Student: Two neighbouring tyrosines stand out in a loop of the target, Drosophila melanogaster low molecular weight phosphotyrosine protein phosphatase 2 (primo-2). How does this nanobody meet them?

Target: MGKRSQKSSVLMVCVGNLCRSPIAEAVMRDLVARAGLQGEWHVESAGIEDWHSGHQPDERALNVLARHNIEYNGKARVLAPEDFLEFDYIFAMDLSNLAALRRMAPKGTTAKLLILGNFGLKPDERIIEDPYYDIGEASFEEIYRQCSIACRNFLKQARLKQIM

Starting nanobody: EVQLVESGGGLVQPGGSLTLSCAASGSTVQIYTLAWYRQAPGKKRELVAGPTYSGRTKYADSVKGRFTISRDNAKNSVYLQMNSLRAEDTAVYYCAAHTYSEPHRRTDYWGQGTLVTVSS

Tutor: Numbering sequentially along each chain, they are target Y132 and Y133, and binder H98 lies against both. All structures and binding outcomes here are computed, not measured. Each mutant is compared with the parent sequence, the best so far.

Student: Binder Y53 touches target V15, E49 and W51 and hydrogen-bonds to S96. What about Y53→A with H98→E?

Tutor: Predicted affinity falls steeply, with no reliable pose. Lost ring packing may explain it, but neither swap is isolated.

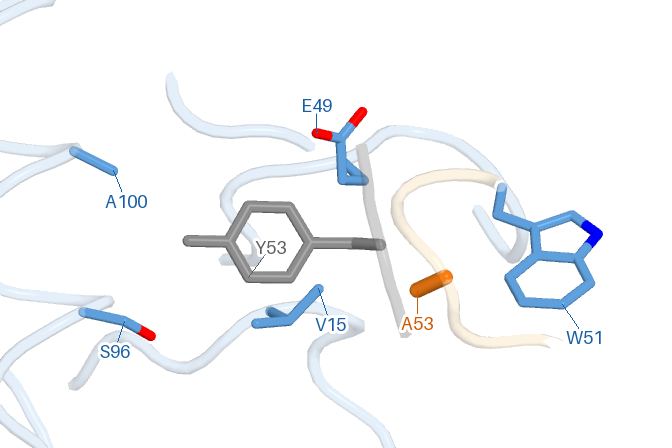
Binder Y53→A, old side chain gray and new orange, with target V15, E49, W51, S96 and A100 in blue. Dashes in these pictures mark polar contacts in a single prediction; the description keeps to bonds found in a majority of the models.

Student: And Y32→H with R105→H? Binder Y32 rests on target H52, and R105 salt-bridges target E59.

Tutor: That is a predicted loss. H32 hydrogen-bonds to target Y132 and the H105 backbone to E59, but binder T33 and A35 lose contact with the tyrosine pair, which may be the cost.

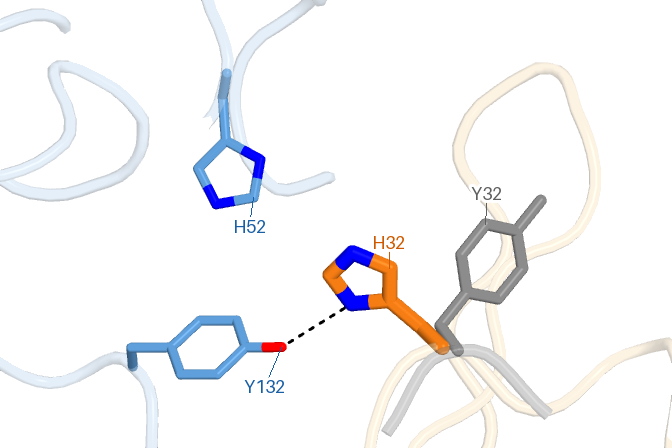
Binder Y32→H near target H52 and Y132, with the old binder overlaid on the new pose.

Student: Binder Q30 has no steady contact, while H104 packs against and hydrogen-bonds to target H55 and Q56. What of Q30→Y, H104→S and R105→Y?

Tutor: The mutant is predicted to be damaging. Y30 finds no steady partner, S104 touches target H55, and Y105 meets Q56 and E59. Thinner contact with target H55 and D58 could be responsible.

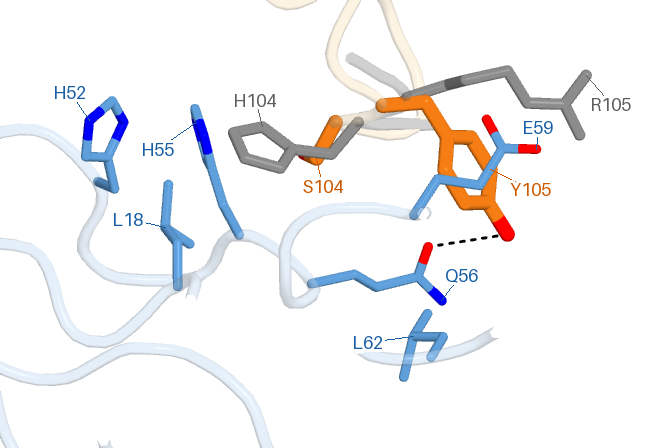
Binder H104→S and R105→Y near target H55, Q56 and E59.

Student: Binder A35 sits against target Y133. How does A35→Y fare with Q30→H and R105→H?

Tutor: The predicted loss is large, and the binder's placement is uncertain. Tyrosine may crowd a space suited to alanine, though the other swaps could contribute.

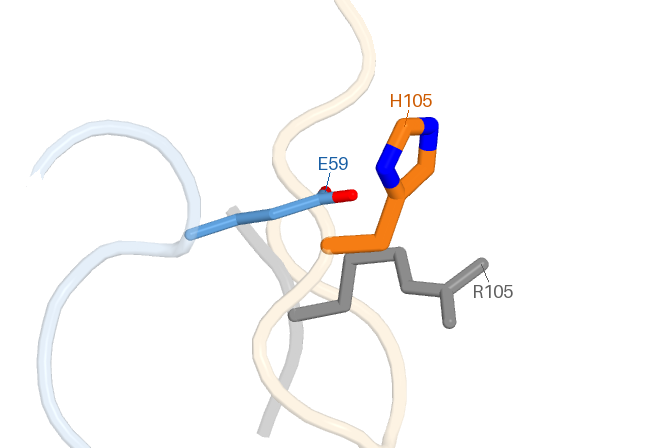
Binder R105→H beside target E59.

Student: What about Q30→R, P51→I and Y100→W? Binder P51's backbone hydrogen-bonds to target Y133, while Y100 touches target L18 and H52 and hydrogen-bonds to D58.

Tutor: Predicted affinity rises slightly, making this the parent sequence. W100 spreads across target L18, H52, H55 and Y132, while R30 only grazes W51 and I51 brushes Y133. Binder R56 gains a salt bridge to target E49. The broader ring may help, but the credit belongs to the set.

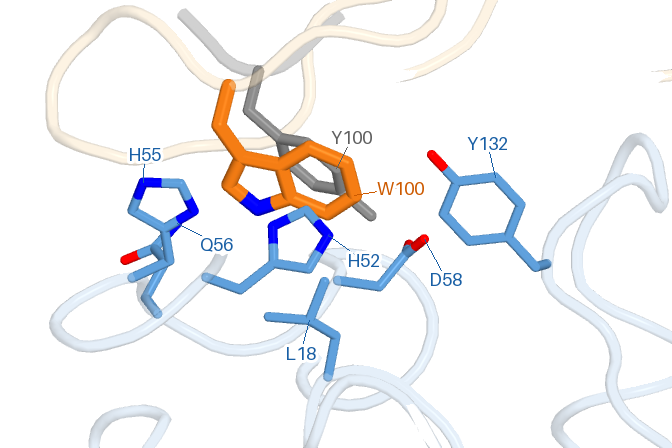
Binder Y100→W among target L18, H52, H55, Q56, D58 and Y132.

Student: With that ring in place, what does W100→K alone do?

Tutor: It is predicted to be severely damaging, leaving no dependable pose. A flexible, charged lysine probably cannot replace a flat aromatic surface here.

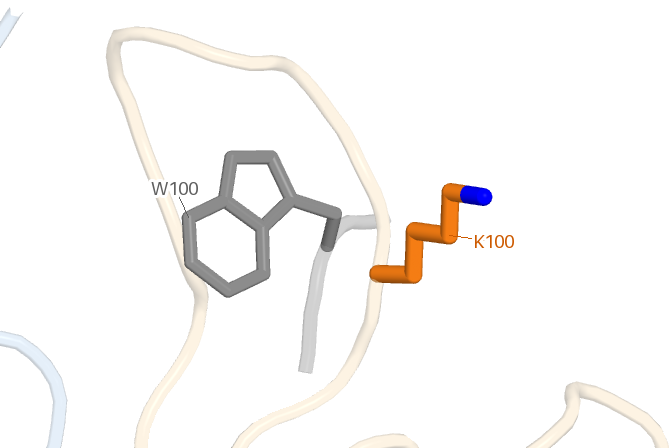
Binder W100→K, with the old binder overlaid on the new pose and no target residue near enough to draw.

Student: Binder G50 just brushes target Y133. Suppose G50→S comes with the reversals R30→Q and W100→Y?

Tutor: Predicted affinity falls sharply, and no convincing pose emerges. Since the start has Q30 and Y100, crowding by serine is a plausible but unproven cause.

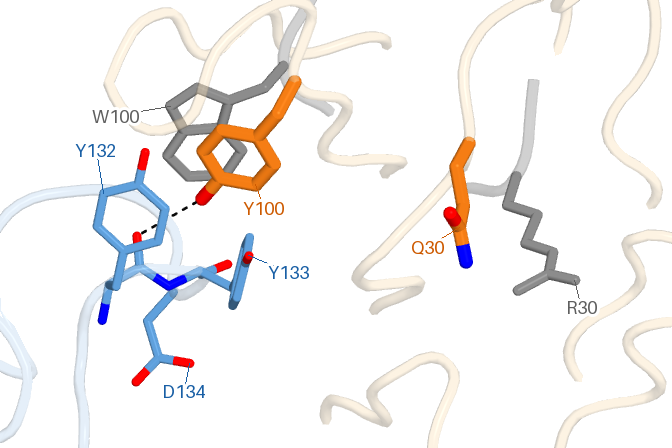
Binder W100→Y and R30→Q with target Y132, Y133 and D134, the old binder overlaid on the new pose.

Student: In CDR1, T33 touches both target tyrosines and hydrogen-bonds to Y132. And T33→A?

Tutor: A predicted gain, so it joins the parent sequence. A33 keeps contact with target Y133, and hydrogen bonds appear between binder I51's backbone and Y133, and between binder K58 and target D130's backbone. The smaller side chain may let this loop settle better.

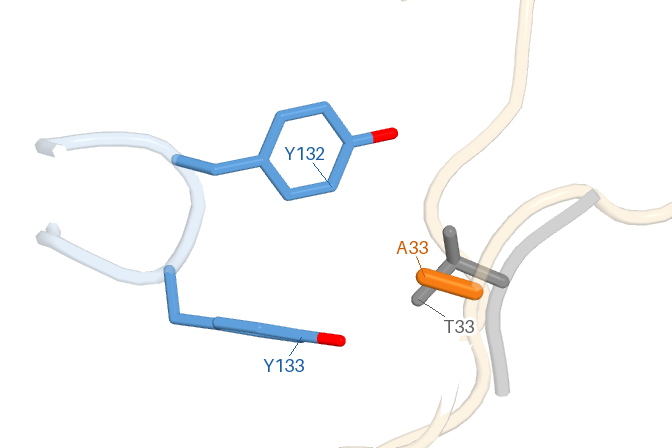
Binder T33→A beside target Y132 and Y133.

Student: In CDR3, R105 still lies against target E59 in a salt bridge. What about R105→Y alone?

Tutor: It is predicted to be tolerated, with little change, and is not kept. Y105 touches target Q56 and hydrogen-bonds to E59, perhaps compensating for the lost charge pair.

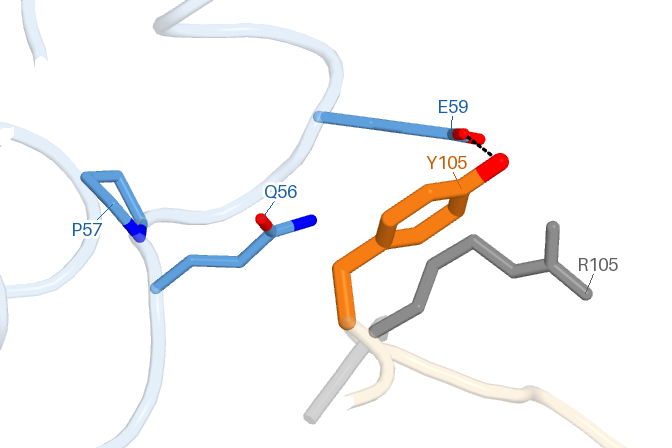
Binder R105→Y near target Q56, P57 and E59.

Student: And replacing that arginine through R105→N?

Tutor: Predicted affinity holds about level, and the parent sequence stays. N105 scarcely reaches target E59, suggesting that the salt bridge adds little overall.

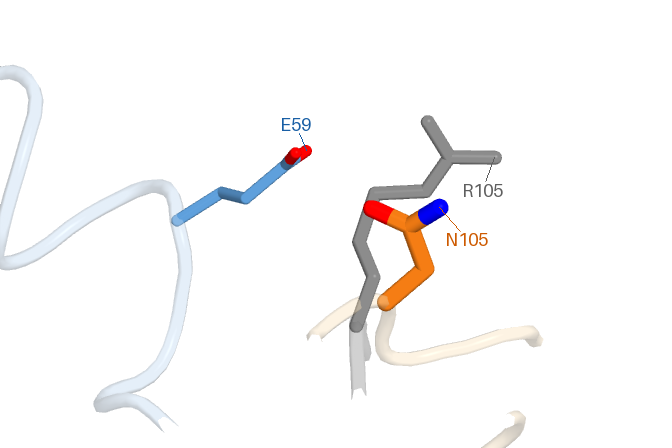
Binder R105→N beside target E59.

Student: What if R105→G removes the side chain?

Tutor: That is predicted to be advantageous and is carried forward. G105 only skims target Q56, and binder W100 loses its packing with target L18 and H52, so contacts do not explain it. Glycine may permit a more comfortable CDR3 backbone.

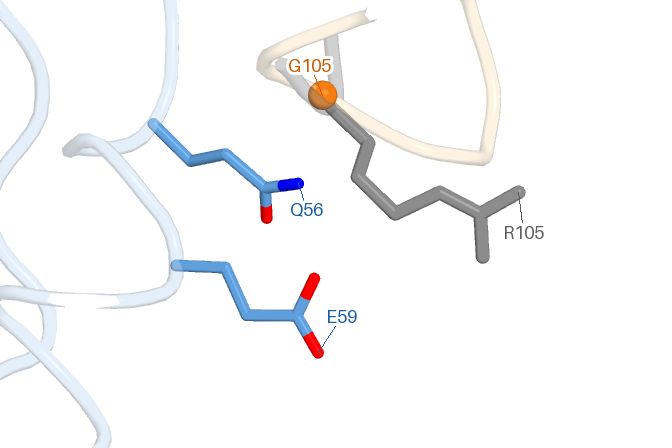
Binder R105→G near target Q56 and E59.

Student: Binder T52 grazes target E49 and Y133, Y53 rests on W51, and H98 spans the tyrosine pair. How about T52→N, Y53→L and H98→I?

Tutor: Together they are predicted to be tolerated, without displacing the parent sequence. N52 hydrogen-bonds to target E49, while L53 and I98 retain their packing partners. Nonpolar bulk may suffice at those two positions.

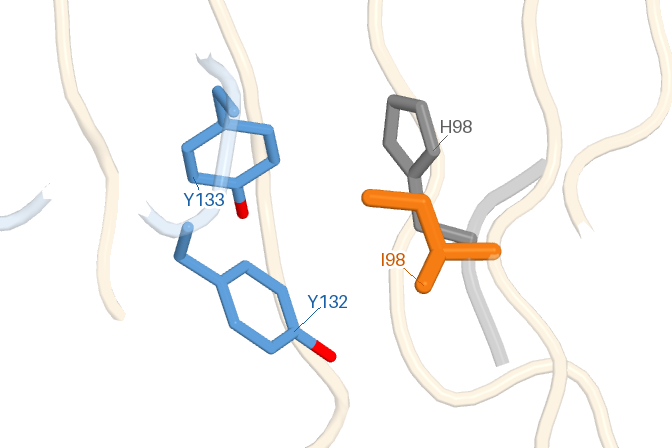
Binder H98→I beside target Y132 and Y133.

Student: Binder Y32 now touches target W51, H52 and Y132 and hydrogen-bonds to E49, while T99 skims W51 and Y132. What of Y32→I, Y53→L and T99→F?

Tutor: A large predicted loss follows. I32 keeps only target H52, L53 stays on W51, F99 has no steady partner, and binder R106 loses its salt bridge to target D58. Since L53 also appears in a tolerated mutant, the other swaps are likelier causes.

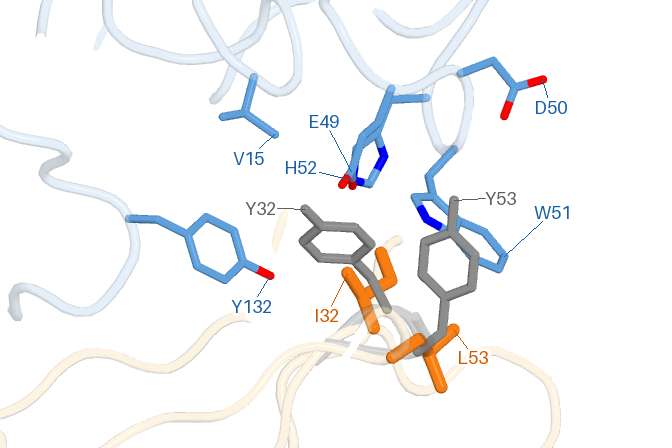
Binder Y32→I and Y53→L near target E49, W51, H52 and Y132.

Student: Binder K58 contacts target D130 and Y133. R106, though near the like-charged target R60, pairs with D58 and hydrogen-bonds to Y132's backbone. What about K58→N and R106→M with Y32→V?

Tutor: Predicted affinity falls heavily, with no trustworthy pose. Removing aromatic packing and polar anchors together probably costs too much, though their shares are unknown.

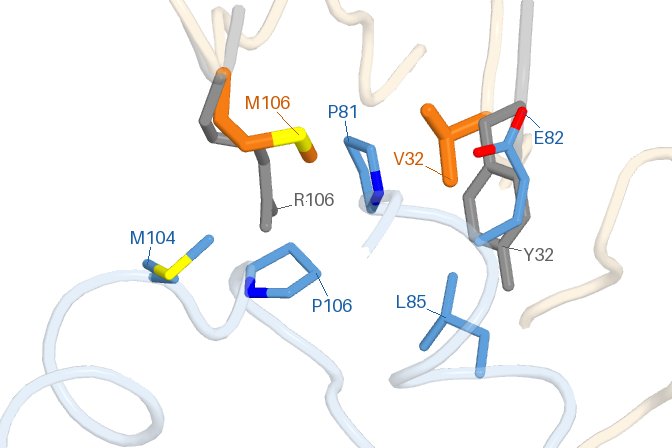
Binder Y32→V and R106→M with target P81, E82, L85, M104 and P106, the old binder overlaid on the new pose.

Student: Which sequence ranks highest overall?

Tutor: The one carrying Q30→R, T33→A, P51→I, Y100→W and R105→G, a large predicted gain over the start, with a confidently modelled interface: EVQLVESGGGLVQPGGSLTLSCAASGSTVRIYALAWYRQAPGKKRELVAGITYSGRTKYADSVKGRFTISRDNAKNSVYLQMNSLRAEDTAVYYCAAHTWSEPHGRTDYWGQGTLVTVSS

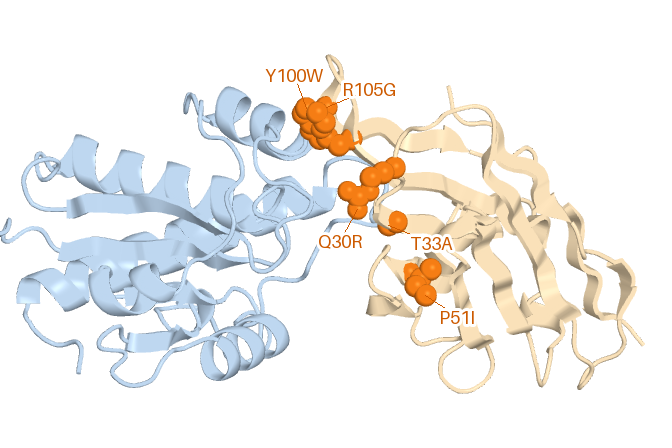
The whole complex, target pale blue and binder pale orange, with side chains that differ from the start as orange spheres.

Student: What does this target want from a binder?

Tutor: The predictions favor a close fit around target Y132 and Y133: small binder residues at 33 and probably 35 and 50, with histidine or perhaps isoleucine at 98. Framework Y37, R45 and W110 cover target I135, though no swap tests them.

They also favor binder Y32 reaching target E49, W51 and H52, packing bulk at 53, an aromatic at 100, R106 against target D58, and glycine at 105, where a salt bridge appears dispensable. They disfavor lysine at 100 and, on evidence from combined swaps only, bulk at 35, acid at 98, and replacing Y32 or R106.